Tuning a minibinder against a carrier domain-containing protein

The target is a carrier domain-containing protein from an Actinomycetes bacterium, possibly a single domain of it.

Target sequence: MISDPLELKVVAVVTRELSVPPGSINLLSTSDDVDRWDSLGHLQICMALEAEFGVSPGLEEVGQINSVPAIIEYLRGMGI

Starting binder sequence: SPPVDEKNLSPEQRALFQERLQEAVPVLKEIREQLNMKSPEDRALFSQAVREAIQAAYEEALRANQ

The predicted pose of the binder on its target:
Amino acid sequence: MISDPLELKVVAVVTRELSVPPGSINLLSTSDDVDRWDSLGHLQICMALEAEFGVSPGLEEVGQINSVPAIIEYLRGMGI
Amino acid sequence: SPPVDEKNLSPEQRALFQERLQEAVPVLKEIREQLNMKSPEDRALFSQAVREAIQAAYEEALRANQ
Repeated sequence: MISDPLELKVVAVVTRELSVPPGSINLLSTSDDVDRWDSLGHLQICMALEAEFGVSPGLEEVGQINSVPAIIEYLRGMGI
Repeated sequence: SPPVDEKNLSPEQRALFQERLQEAVPVLKEIREQLNMKSPEDRALFSQAVREAIQAAYEEALRANQ
């Protein structure tokens, strides 16, 4: 059971943008483990992170935030 | 062509960049549907198409208000 508001929001963003069923994404999910998390899915996730959290990941960060834990770490590093 | 770096874009250029990326999404979805995504070769072709769309949107945004 996920109760951290940031963790809930990130899981929801990834689930929505990848168009996968509820419960498909958890706190351990990575682009390597989720078939729908391809290059386009990743682009859509990054665009959604900017829209929801006001962040603008640079080229290096986009390549590094390819898992739920990495996204959360990035957002917390930005003060979110 | 310069590498994509959103920090080089003004707020107006970033808005244009995002708009062009949003417009590319349905086109990229159609391309993905015509590929066999279980094929490593087709996955690579698709990844290249996504990179090209991003680069094109960035170059257009960079030129705006120049």

All structures and binding outcomes here are predictions from computed models of the two proteins together, not measurements.

What happens when Leu21, in the binder's first helix, is mutated to Ile? Predicted binding is essentially unchanged. Both side chains rest against the target's Leu43 and Met47, although the mutant loses the contact between binder Val25 and target Gln44. These equally sized hydrophobic residues seem to serve the patch alike, and the starting sequence remains the working design.

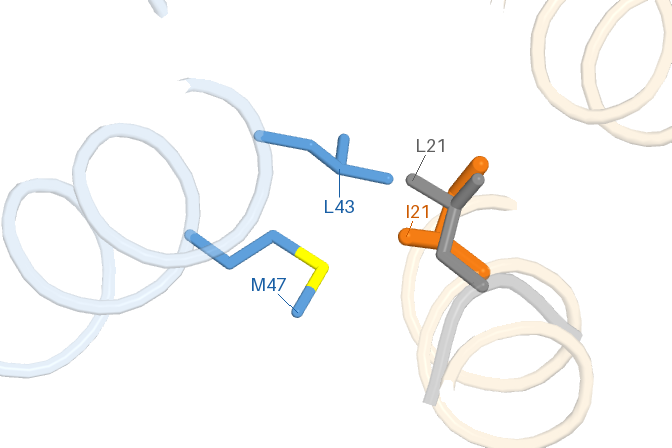
Leu21 to Ile beside target Leu43 and Met47, with the old side chain in gray, the new one in orange and target residues in blue. Here and below, any dashes link polar atoms that lie close in one sampled model; only those that persist from model to model count as bonds in the text.

How does Phe46 to Tyr, in the second helix, fare? It ranks worse and is dropped. Phe46 lies against the target's Leu40, whereas the mutant cannot be placed reliably on the target. The added hydroxyl may be unwelcome beside a nonpolar side chain.

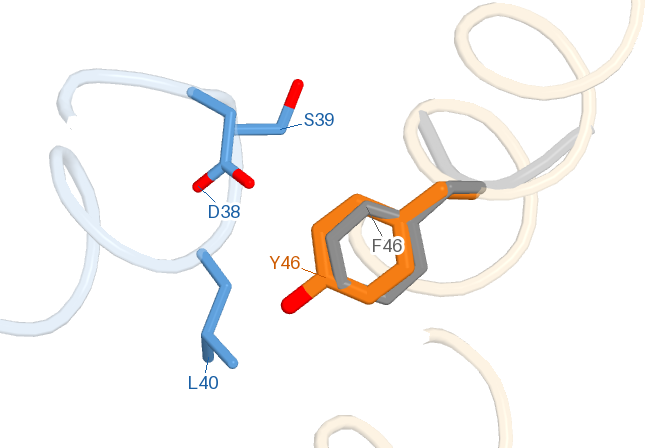
Phe46 to Tyr, laid onto the earlier pose, with target Asp38, Ser39 and Leu40.

What about combining Glu6 to His in the binder's opening loop, Leu21 to Trp, and Ile54 to Tyr in the second helix? Predicted binding is greatly improved, and this becomes the working design. His6 only grazes the target's Glu50, where Glu6 had brought two negative charges together. Trp21 keeps the contacts with target Leu43 and Met47, reaches Leu40 and hydrogen-bonds to Gln44. Tyr54, like Ile before it, meets target Leu43, as binder Val50 now does too. This mutant alone cannot show which mutation matters most.

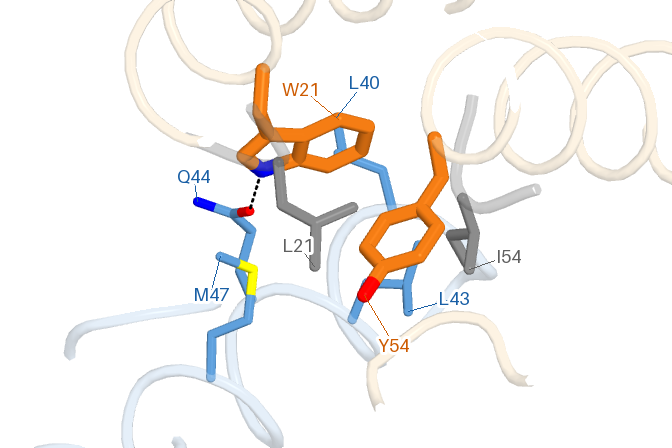
Leu21 to Trp and Ile54 to Tyr, with target Leu40, Leu43, Gln44 and Met47.

What if just one of these is reversed, Tyr54 to Ile? The mutant ranks far worse, with no dependable binding arrangement. Tyr54 therefore matters in this background and stays. Since either residue can touch the target's Leu43, the advantage may lie in the broader surface of the aromatic ring.

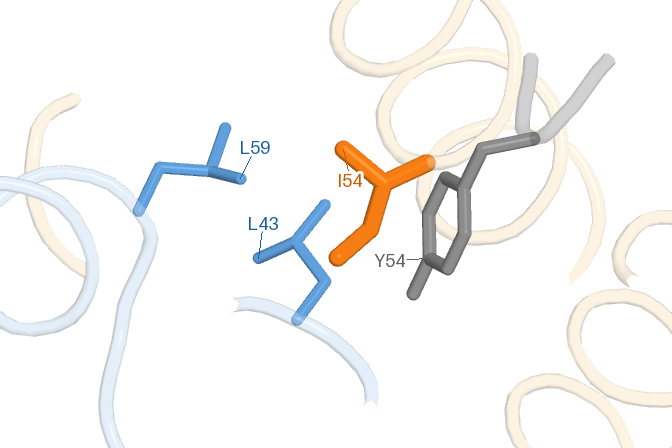
Tyr54 to Ile, with target Leu43 and Leu59.

How does the binder respond to Val4 to Leu in the loop, with Leu28 to Lys and Arg32 to Phe in the first helix? Predicted binding is sharply reduced, and none is kept. In the working design, Val4 touches target Val62, Leu28 sits against target Leu40, and Arg32 forms a salt bridge with target Asp38, despite lying near the target's like-charged Arg36. The mutant's placement is uncertain, but a charge beside Leu40 and the loss of the salt bridge are both plausible costs.

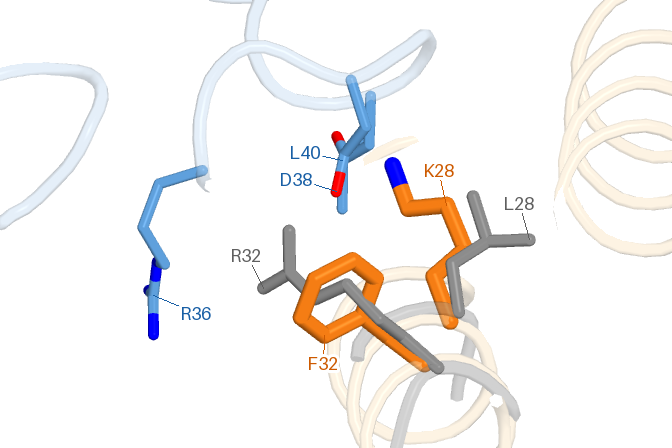
Arg32 to Phe and Leu28 to Lys, laid onto the earlier pose, with target Arg36, Asp38 and Leu40.

What follows from Lys29 to Pro, in the first helix, together with Phe46 to Glu? The pair is predicted to diminish binding greatly and is discarded. Lys29 had only brushed the target's Leu40, while Phe46 lay against its Asp38 and Leu40. No convincing complex emerges for the mutant. Proline could disrupt the helix, and glutamate could repel Asp38 while giving up hydrophobic contact.

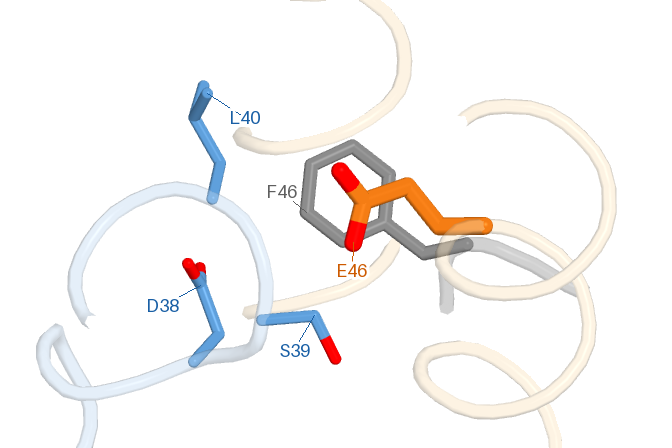
Phe46 to Glu, laid onto the earlier pose, with target Asp38, Ser39 and Leu40.

Where do Gln18 to Phe, Leu28 to Phe and Arg32 to Leu, all in the first helix, leave the design? It ranks far worse, so the working design stands. Gln18 had made only slight contact with target Met47, and the new side chains cannot be located with confidence. Leu32 cannot form the salt bridge to target Asp38, and Phe28 might crowd target Leu40, but the individual effects are unresolved.

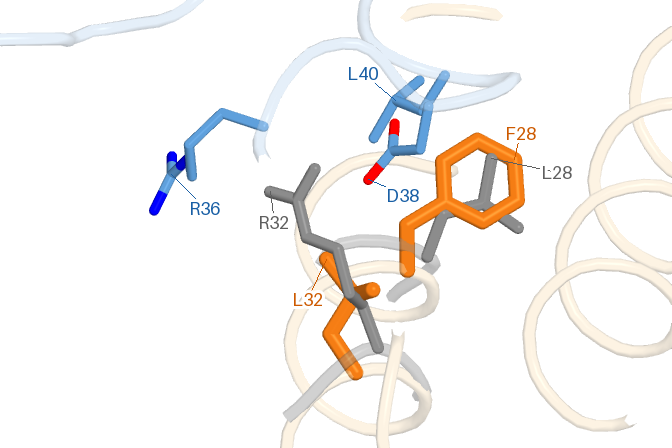
Arg32 to Leu and Leu28 to Phe, laid onto the earlier pose, with target Arg36, Asp38 and Leu40.

What is the effect of Val4 to Pro with Arg63 to Ala, near the end of the second helix? The mutant ranks about the same and is not adopted. Position 63 has no lasting target contact either way. Pro4 gives up target Val62 and binder Trp21 loses its hydrogen bond, while the binder's His6 reaches target Met47 and its Lys7 reaches target Glu50 and the Pro57 backbone. These gains and losses may cancel.

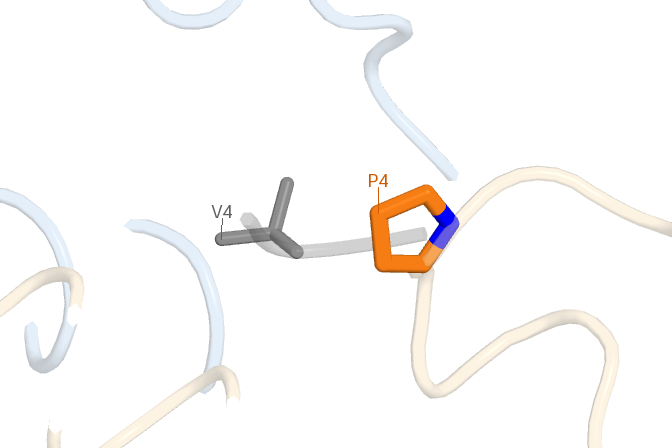
Val4 to Pro, with the old binder laid onto the new pose and no target residue close enough to draw.

What comes of Val4 to Ile, Trp21 to Tyr and Phe46 to Met together? Predicted binding falls steeply, and the mutant is set aside. It has no reliable placement, so its contacts are unknown. Trp21 and Phe46 both touch target Leu40 in the working design, and shrinking both may loosen the fit there.

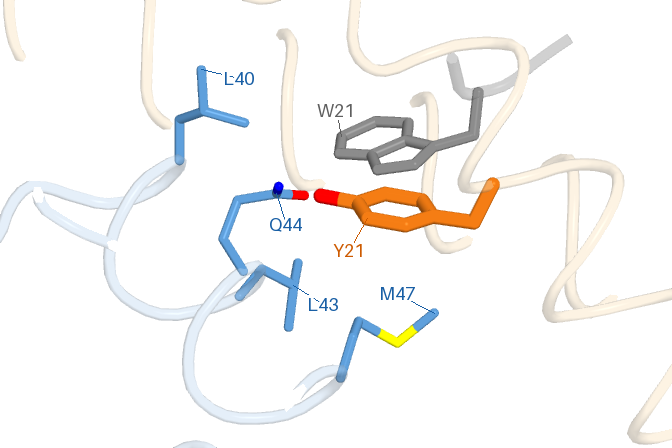
Trp21 to Tyr, with target Leu40, Leu43, Gln44 and Met47.

How does Lys29 to Gln compare? Predicted binding is reduced, so Lys29 stays. Both side chains merely skim the target's Leu40. Binder Val50 loses contact with target Leu43, but the contacts offer no clear explanation.

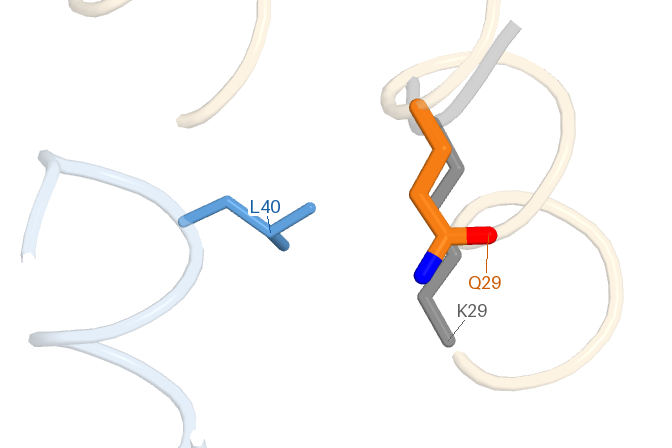
Lys29 to Gln, with target Leu40.

What does Ser47 to Asp, in the second helix, do? It is predicted to boost binding and joins the working design. Both residues hydrogen-bond to target Ser39, and the charged carboxylate may be the stronger acceptor. The binder's loop may contribute too, as Pro2, Asp5 and Lys7 gain contacts with the target's Val62, Leu59 and Ser56 backbone, respectively.

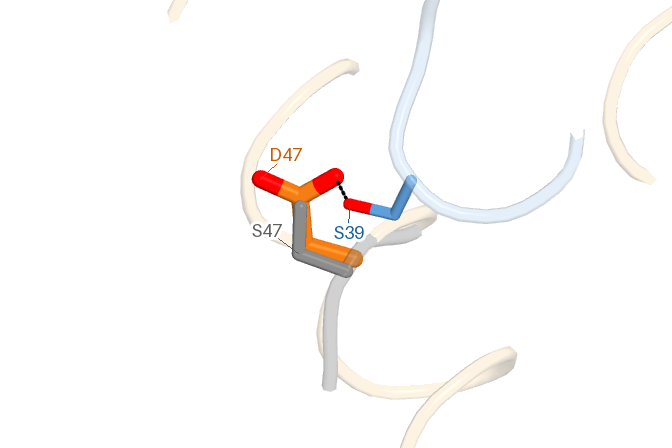
Ser47 to Asp, with target Ser39.

What about Pro3 to Glu, in the loop, with Gln18 to Met? The mutant ranks better, and both mutations are carried forward. Neither residue at position 3 engages the target consistently, whereas Met18 settles against target Met47, which Gln18 had only grazed. This hydrophobic contact is a plausible source of the gain, though the two mutations are not tested separately.

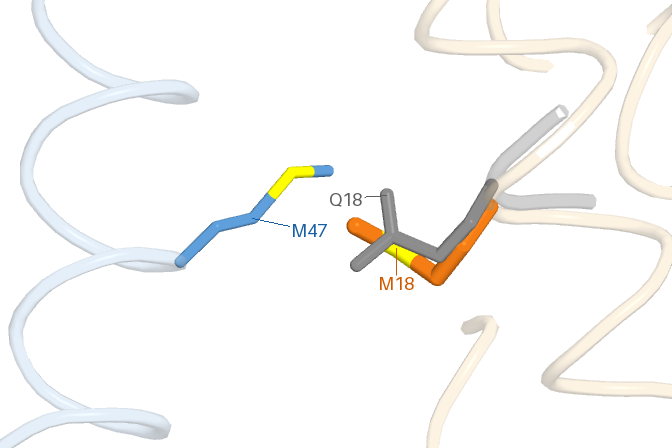
Gln18 to Met, with target Met47.

How do Arg32 to Leu and Asp47 to Arg fare as a pair? They rank far worse and are rejected. The mutant's position on the target is uncertain. Leu32 forfeits the salt bridge with target Asp38, and the long, positive Arg47 may be unable to reproduce aspartate's hydrogen bond to target Ser39.

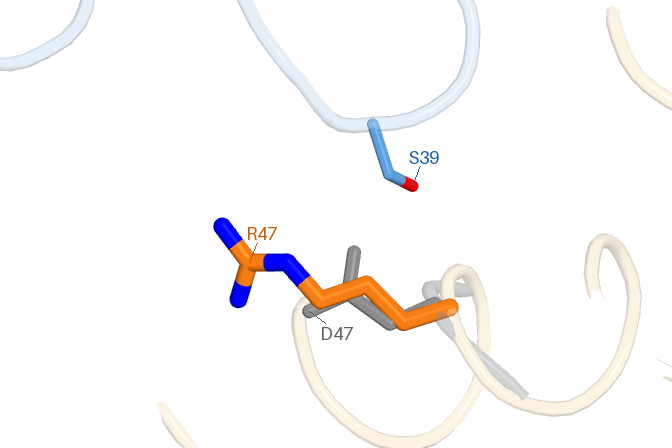
Asp47 to Arg, laid onto the earlier pose, with target Ser39.

What happens with Phe46 to Gln? Predicted binding is reduced, and Phe46 remains. The ring had rested on the target's Asp38 and Leu40, while glutamine hardly reaches Leu40. A smaller, polar side chain probably covers this surface less well.

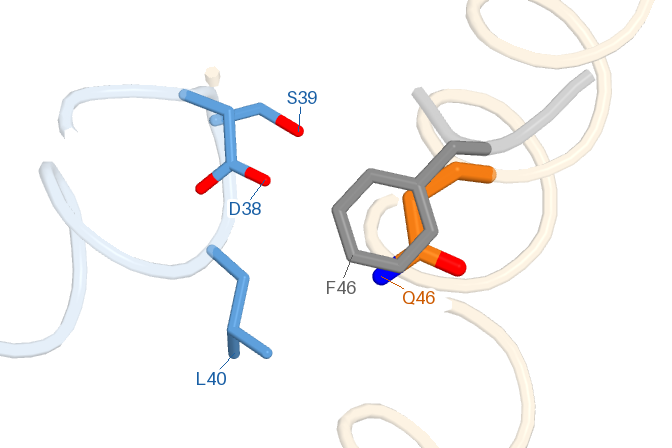
Phe46 to Gln, with target Asp38, Ser39 and Leu40.

And Val4 to Pro on its own? Predicted binding is about unchanged, so the working design keeps Val4. By now that valine has no persistent target contact, and proline only brushes target Leu59, suggesting that the position contributes little.

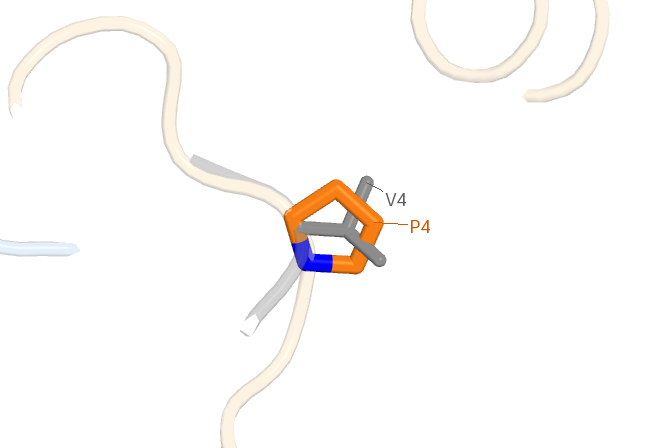
Val4 to Pro, with no target residue close enough to draw.

How does Phe46 to Tyr behave in the current working design? It ranks worse and is not kept. Tyr46 retains contact with target Asp38 but loses Leu40. New salt bridges, from binder Arg32 to target Asp35 and from binder Glu33 to target Arg36, apparently do not make up for that hydrophobic contact.

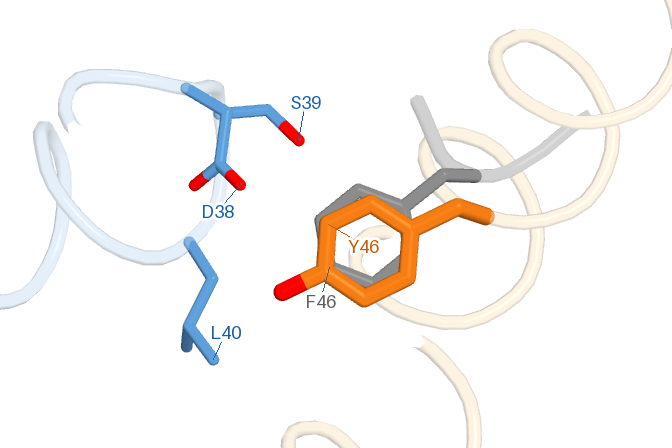
Phe46 to Tyr, with target Asp38, Ser39 and Leu40.

What is the result of Trp21 to Leu, which restores the starting residue? Predicted binding is improved, making this the working design. Leu21 touches target Leu43 and Met47 but gives up tryptophan's contacts with Leu40 and Gln44. The binder shifts, losing some contacts at His6, Lys7 and Phe17, while its Arg14 gains a salt bridge with target Glu50 and a contact with Ser56, and its Met18 also meets Glu50. The smaller side chain may let the first helix seat more favorably in this background.

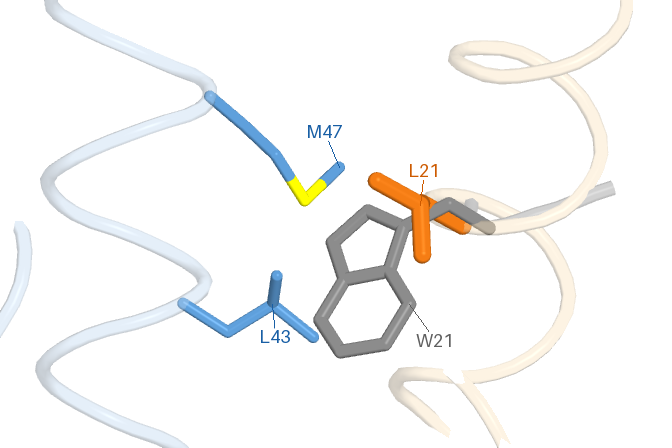
Trp21 to Leu, with the old binder laid onto the new pose, beside target Leu43 and Met47.

This last mutant is the best design overall. It ranks far better than the start, and its interface is predicted with confidence. It carries Pro3 to Glu, Glu6 to His, Gln18 to Met, Ser47 to Asp and Ile54 to Tyr.

Final binder sequence: SPEVDHKNLSPEQRALFMERLQEAVPVLKEIREQLNMKSPEDRALFDQAVREAYQAAYEEALRANQ

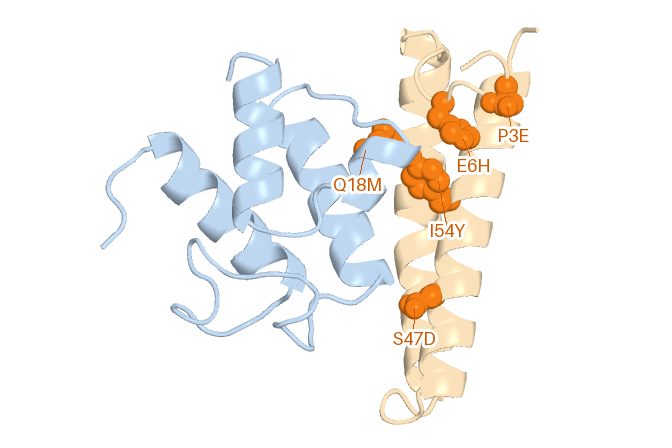
The final complex, with the target in pale blue, the binder in pale orange and side chains that differ from the start as orange spheres.

The predictions favor a binder that covers the target's hydrophobic Leu40, Leu43 and Met47 with well-fitting nonpolar side chains. The binder's Met18, Leu21, Val25 and Leu28 do this from the first helix, and Phe46, Val50 and Tyr54 from the second. Single mutations support Tyr over Ile at 54, Phe over Tyr or Gln at 46 and, in the final background, Leu over the bulkier Trp at 21.

Around that patch, the predictions favor matched polar partners: binder Asp47 for target Ser39, Arg32 for target Asp38, Arg14 for target Glu50 and Lys7 for target Glu61. They also prefer Lys to Gln at binder position 29. The clearest thing to avoid is a polar group at 46. Lys or Phe at 28, Pro at 29, a hydrophobic residue at 32 and Arg at 47 also look unfavorable, although each appears only alongside other mutations.